# Fitting a helical minibinder to ribosomal protein uL11

The starting design is a 94-residue minibinder that lays its third helix across large ribosomal subunit protein uL11, while its first helix rests against the target's strands. All structures and outcomes here are computed predictions, plausible but untested by experiment.

Target sequence: MAKKKAISWIKLQVPAAQAAPGAKIGQALGPHGVSGPQFVKEFNERTAKMEPGIVVPVIITVYSDKSFSFIVKTPPASILIKKAIGIESGSKKSNTDKVGTISKEKLMEIVRIKMPDLNAKSESAAFKIISGSARSMGVEVEK

Starting binder: NEEVKRRINELEQEFYQMIHDYEEAGIEDKKENMRVIRRIRRKLRKMVKELQKMLAKMEDPEVEYMLYDAIGEMAIKRGELAVKDEELEAALHQ

The two are predicted to dock like this:
């Protein structure tokens, strides 16, 4: 047999240790031939040590032989940045909450959270990467 | 809004496919690798711009969340590839 080839990806946000077969998972996985019950079993096992109910992003890879694999990621950087901007700007003024600034200290906190998911060899490189993501969202980094 | 969701999914599928193909290619030649990285980064920039245009017009919170998530993921990968490009360029000048 030739190596199995990835043919599609499914992106879901699933509560840790509390995934259940249901319409959302079935509707996402069914068209790709992926067993919802099997995914739920494996996902709940893999996330059993996490805080139950915390919503985490999952990327499911579907292969040509109808098998699948998945990875569980830390929360998206865009979400962490949005939360940090709200916290930093909420006490001063409301008119900058959509497009704002983030302190270097807060951005470094996000970097440390995301470090396991990044292909970066140092915090300096990771900071550069996450700063770019913030800028893509319209967020400037204060010094 | 279903059309916007469908377009987001299309861009995400293209994104995952492009990155998968790059990683599977296992390019060993540093100059060729840099050329491919730069091409991918240009495509990612265009994809992010398209998503940002949708975001600017979006009022549905669910779709807005999807847009922020996609933009962030693609921007992160674009940054990772920029770091890789810098590393490859440095290695060529040893």
């Amino acid at each position: 047999m030739a190596k199995k080839k990835a043919i599609s990806w499914i992106k879901l946000q699933v509560p840790a240790a509390q995934a259940a077969p249901g319409a959302k998972i079935g509707q996402a996985l069914g068209p790709h031939g992926v067993s919802g019950p099997q995914f739920v079993k494996e996902f709940n096992e893999r996330t059993a040590k996490m805080e139950p109910g915390i919503v985490v992003p999952v990327i499911i890879t579907v292969y040509s032989d109808k098998s699948f694999s998945f990875i569980v990621k830390t929360p998206p950087a865009s979400i962490l940045i949005k939360k940090a901007i709200g916290i930093e700007s909420g006490s001063k003024k409301s008119n900058t909450d959509k497009v704002g600034t983030i302190s270097k200290e807060k951005l470094m906190e996000i970097v440390r959270i995301k470090m396991p998911d990044l292909n970066a060899k140092s915090e300096s490189a990771a900071f550069k990467i996450i700063s770019g993501s913030a800028r893509s969202m319209g967020v400037e980094v204060e010094k | 809004n279903e059309e916007v969701k469908r377009r987001i999914n299309e861009l995400e599928q293209e994104f995952y496919q492009m990155i998968h193909d790059y990683e599977e290619a296992g390019i060993e030649d540093k100059k060729e690798n840099m050329r491919v990285i730069r091409r991918i980064r240009r495509k990612l920039r265009k994809m992010v711009k398209e998503l940002q245009k949708m975001l600017a017009k979006m009022e549905d919170p669910e779709v807005e969340y999807m847009l922020y998530d996609a933009i962030g993921e693609m921007a992160i990968k674009r940054g990772e590839l920029a770091v890789k490009d810098e590393e490859l360029e440095a290695a060529l000048h040893q």

On binder helix 1, Y16, Q17 and H20 gather around target W9. The binder's acidic E12, D69 and E73 pair with target K11, and farther along helix 3, I76 lies against target I129 and I130. Each round edits the best design so far, called the parent sequence.

## The helices facing the target's strands

What does Y16K+D69L do? Predicted affinity is lower, and the starting design stays. In the parent sequence, Y16 covers target W9 and I59, while D69 forms a salt bridge with target K11 and touches target P76. The variant cannot be placed reliably, so its contacts are unknown. Losing either the aromatic ring or the negative charge could be responsible.

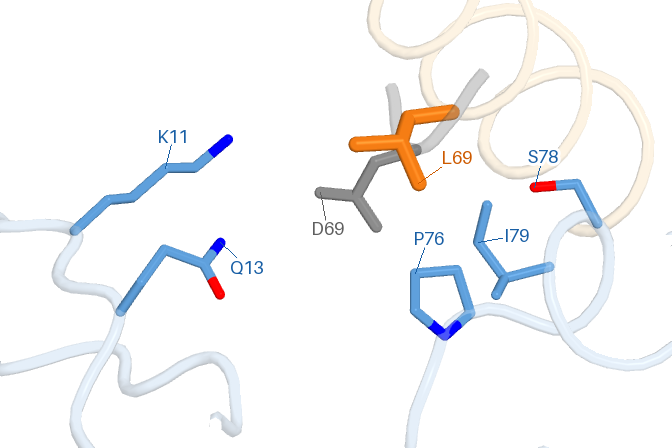
D69L is shown near target K11 and P76, with the old side chain gray, the new one orange and target residues blue. In every panel, a dashed line is a polar contact in that particular model; a bond that most other predictions lack is treated as absent in the text.

How does H20Y+E87H fare? It is superior by the score, and both edits carry forward. Y20 keeps the histidine's contact with target W9 and also reaches target A6, hydrogen bonding to its backbone. Position 87, on helix 3, goes from grazing target K121 to having no stable partner. Elsewhere, binder Y65 gains a hydrogen bond to target V55, and binder I71 leaves target S136. Y20 looks the likelier contributor, though this round cannot separate the two.

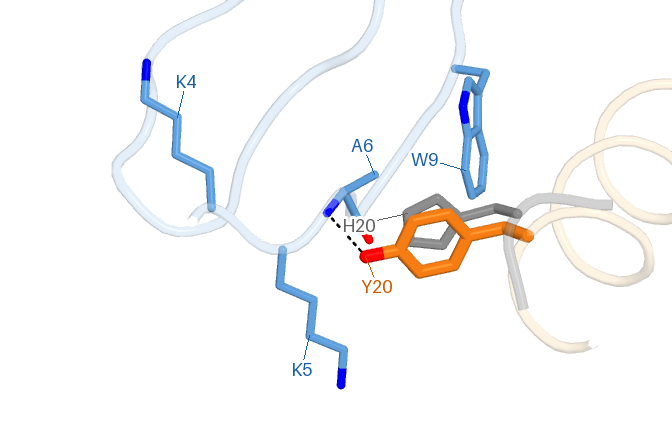
H20Y sits beside target K4, K5, A6 and W9.

## A binder loop and the target's N-terminus

Does E59I, in the loop before helix 3, matter? Predicted affinity is essentially unchanged, and the edit is not kept. Neither side chain holds a lasting contact with the target, which probably explains why trading a charge for a hydrocarbon does so little.

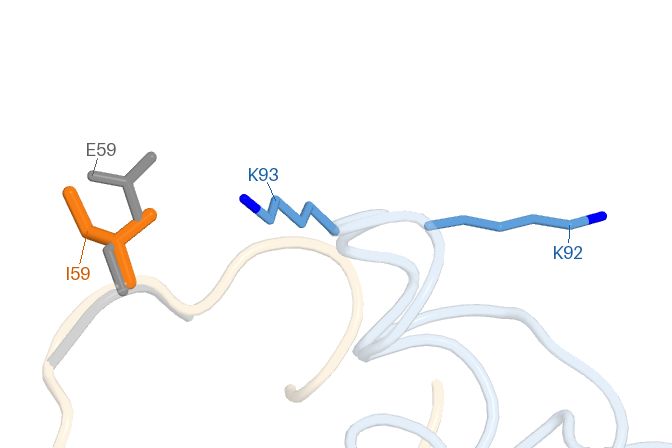
E59I is drawn with target K92 and K93.

What about Y20F on helix 1? This edit is predicted to be damaging, so tyrosine stays. Phenylalanine still rests on target A6 and W9, but the hydrogen bond to the A6 backbone disappears. The two side chains differ only by a hydroxyl, which suggests that this bond adds something beyond the ring's packing.

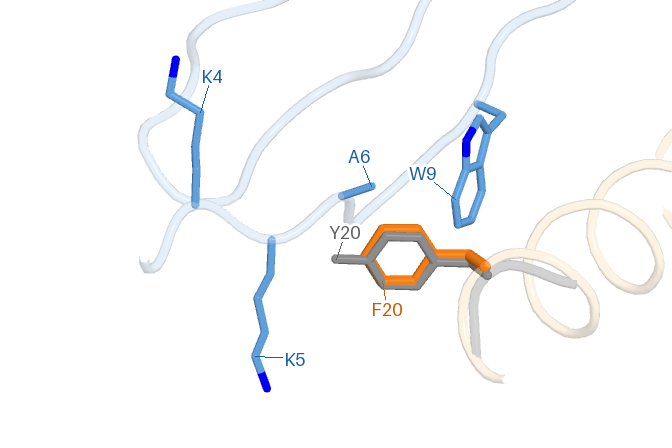
Y20F appears next to target A6 and W9.

## The middle of helix 3

What happens with G72D? Predicted affinity is much higher, and the edit joins the parent sequence. Glycine only brushes target S133. Aspartate fits against target P76 and A77, accepts a hydrogen bond from the A77 backbone and forms a salt bridge with target K114. Target A77 lies at the start of a helix, where exposed backbone NH groups generally welcome a negative charge. One short side chain thus seems to satisfy shape, hydrogen bonding and charge together.

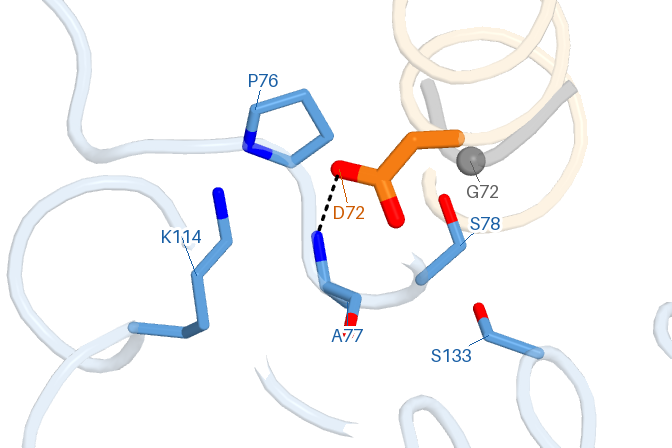
G72D is shown among target P76, A77, K114 and S133.

How does Q52R+D69S+E73D+V83I compare? The set is predicted to be advantageous, and all four edits are kept. On helix 2, R52 hydrogen bonds to target S136 and leans on M137 beside it, where glutamine only skimmed S136. S69 replaces a salt bridge to target K11 with a hydrogen bond and gives up packing against target P57 and P76.

Meanwhile, D73 pairs with target K11 and K73, whereas the parent sequence's glutamate holds only K11. The larger I83 reaches target A125 and I129, which valine no longer touches steadily at this stage. No single edit can take the credit.

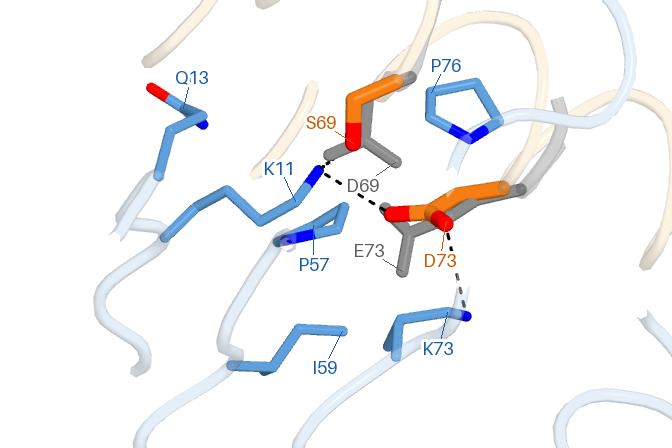
D69S+E73D is shown with target K11, P57, K73 and P76.

What comes of Q17R+S69W+D72S+G79N? It is far inferior by the score and is dropped. S72 keeps the hydrogen bond to target A77 but loses aspartate's packing and its bridge to target K114. Bulky W69 trades the hydrogen bond to target K11 for packing against it and its neighbors. Although R17 and N79 gain backbone hydrogen bonds to target A6 and I129, respectively, the binder shifts and loses salt bridges to target K3 and K24. The missing charge at 72 and crowding at 69 are both plausible causes.

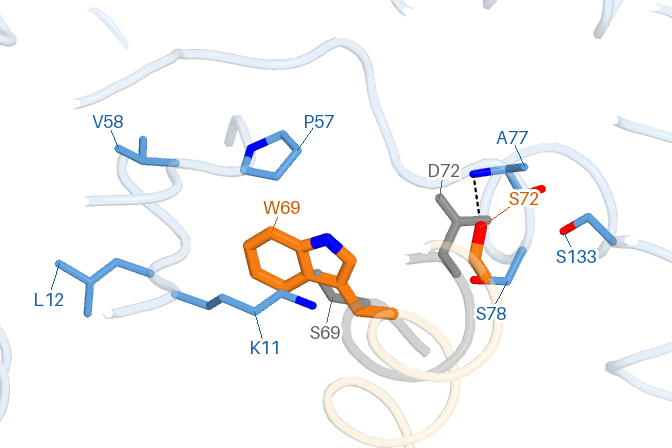
S69W+D72S is drawn with target K11, L12, P57 and A77.

And Y20E+Y68E+S69F+I83Y? Predicted affinity is much lower, so the parent sequence stands. E20 loses target W9 and the hydrogen bond to target A6. E68 gains a salt bridge with target K82 but leaves target I79, and Y83 lets go of target I129. F69 lies against target K11, P57, I59 and K73 without serine's hydrogen bond. As with W69, binder Y65 loses its bond to target V55, hinting that a large ring at 69 disturbs its neighbors.

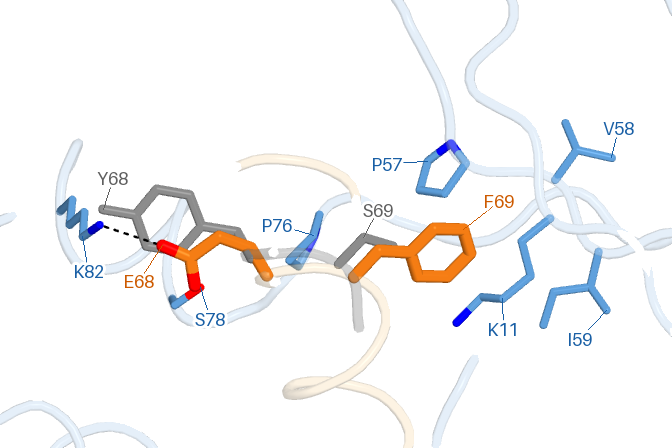
Y68E+S69F appears among target K11, P57, P76 and K82.

## Along helices 1 and 3

Does Q13N+E24N on helix 1 change the picture? The pair is predicted to be tolerated, with no gain to carry forward. The shorter N13 loses glutamine's hydrogen bond to the backbone of target W9, and neutral N24 gives up the salt bridge to target K3. Both contacts appear dispensable, perhaps because water competes well for such polar groups.

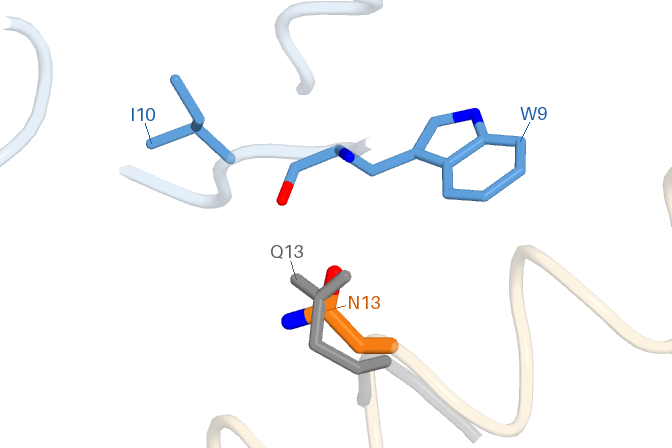
Q13N lies beside target W9 and I10.

What is the effect of D73K+I76Y on helix 3? It is predicted to be severely damaging and is discarded. In the parent sequence, D73 pairs with target K11 and K73, and I76 nestles among target L118, I129 and I130. No dependable bound arrangement emerges for the variant. Lysine may be repelled by the target's lysines, and tyrosine may be too large for the hydrophobic patch.

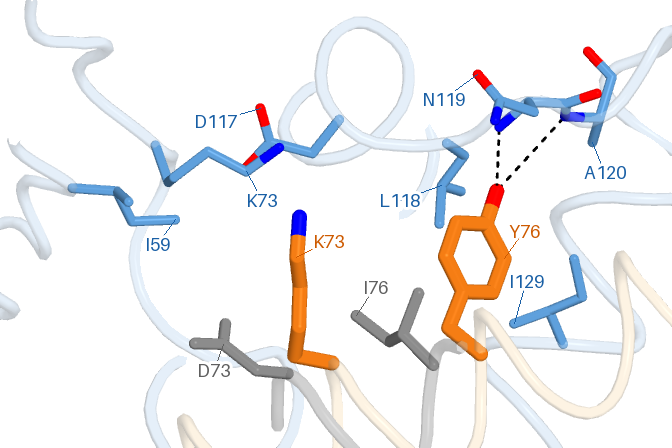
D73K+I76Y is shown with target K73, L118 and I129.

## Helix 2 and the neighboring face of helix 3

Does A56D on helix 2 make a difference? The designs are about level by the score, so alanine remains. Alanine has no regular partner, and aspartate only just reaches target K93. The bridge from binder E24 to target K3 also drops out, again at no evident cost.

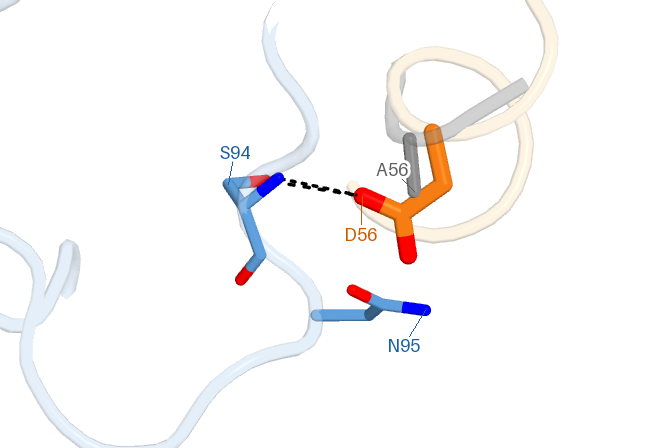
A56D is drawn near target S94 and N95.

How does Y68L on helix 3 turn out? Predicted affinity holds steady, and the parent sequence is retained. Leucine preserves contact with target P76 and I79 while losing target S78 and the hydrogen bond to target K82. Hydrophobic coverage may be what counts here, in contrast to position 20, where the tyrosine hydroxyl appears useful.

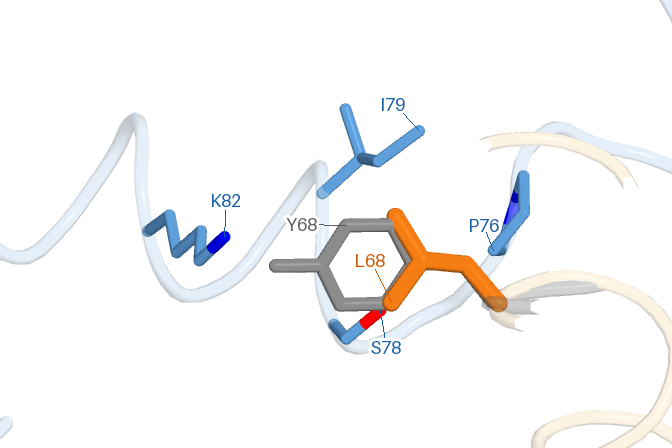
Y68L faces target P76, S78, I79 and K82.

What if R52Q restores the original helix 2 residue? The reversal is predicted to be tolerated, though it is not adopted. Glutamine merely grazes target N95 and S136, without arginine's hydrogen bond to S136 or its packing against target M137. The earlier four-edit gain therefore probably owes little to R52.

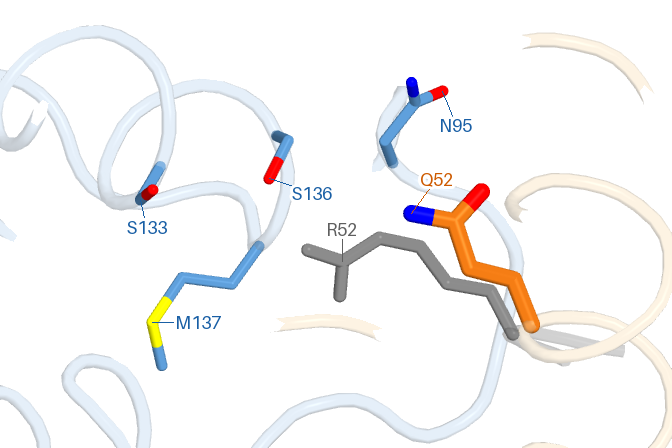
R52Q appears with target N95, S136 and M137.

## Contacts across all three helices

Where does Y20R+E24K on helix 1 lead? Predicted affinity is far lower, and neither edit is kept. R20 still touches target W9 but loses target A6, while binder K24 cannot pair with target K3. Since losing that bridge was harmless earlier, likelier causes are the missing tyrosine and the new positive charges near target K3, K4 and K5.

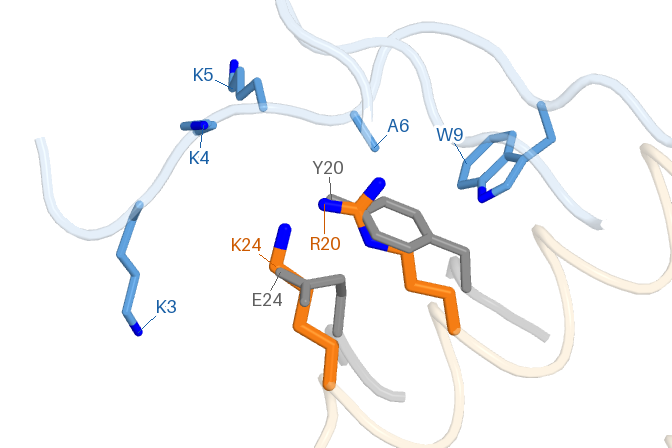
Y20R+E24K is shown alongside target K3, K4, K5, A6 and W9.

Does R52N on helix 2 shift the balance? It is comparable by the score, and arginine stays. The short asparagine makes no persistent contact in place of those with target S136 and M137. Like glutamine, it suggests that a visible contact here need not contribute much.

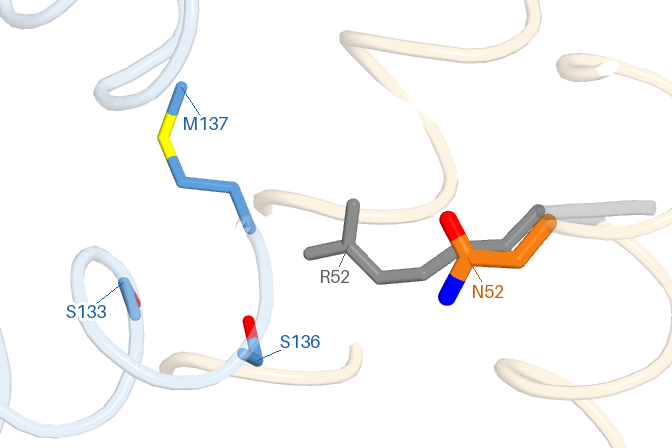
R52N is drawn with target S133, S136 and M137.

What follows from D72V+I76V on helix 3? The variant is markedly inferior by the score and is set aside. Its position on the target is too uncertain to read contacts from. Valine cannot reproduce the polar bonds from D72 to target A77 and K114, and at 76 it offers less bulk to target L118, I129 and I130. It is also a relatively poor helix former, so both edits may contribute.

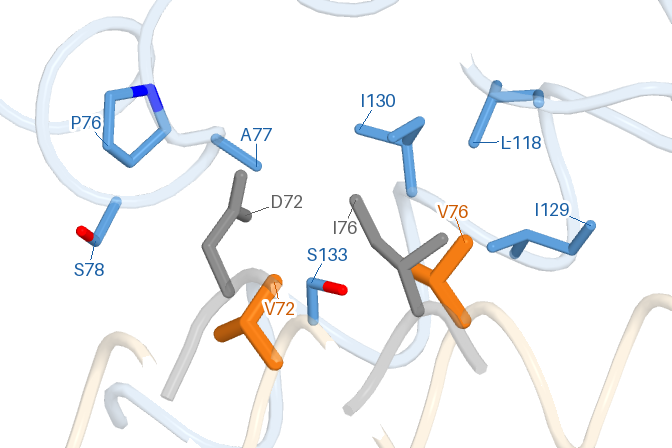
D72V+I76V is shown among target P76, A77, L118, I129 and I130.

## The whole interface

The best design carries H20Y+Q52R+D69S+G72D+E73D+V83I+E87H. Its predicted affinity is much higher than the starting design's, and its interface is modelled with confidence.

Final binder: NEEVKRRINELEQEFYQMIYDYEEAGIEDKKENMRVIRRIRRKLRKMVKELRKMLAKMEDPEVEYMLYSAIDDMAIKRGELAIKDEHLEAALHQ

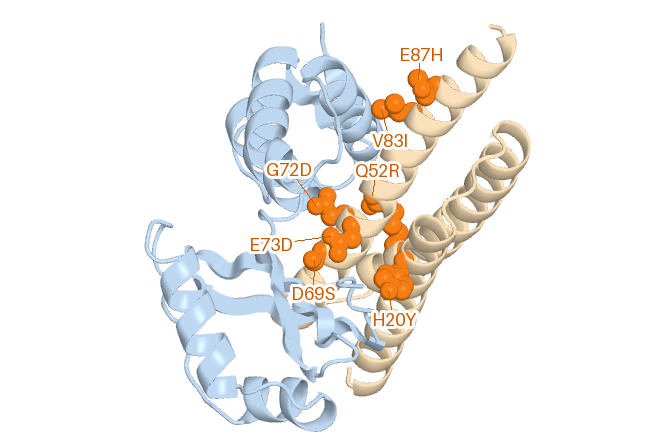
The final complex has the target in pale blue and the binder in pale orange, with side chains that differ from the start as orange spheres.

The predictions favor a binder with aspartate at 72, meeting the target's A77 backbone and K114, and tyrosine at 20, covering target W9 while bonding to target A6. Single edits support both choices. Combined edits suggest, less firmly, an acid at 73, a small polar residue at 69 and isoleucines at 76 and 83 for the hydrophobic surface around target I129. Binder Y16 and Y65 supply aromatic packing, though neither is tested alone.

Binder position 68 accepts leucine as well as tyrosine, and 13, 52, 56 and 59 tolerate the substitutions tried. The predictions disfavor designs that remove the aspartate at 72 or the hydroxyl at 20, put large rings at 69 or 76, or bring positive charge toward the target's lysine-rich N-terminus or its K11 and K73.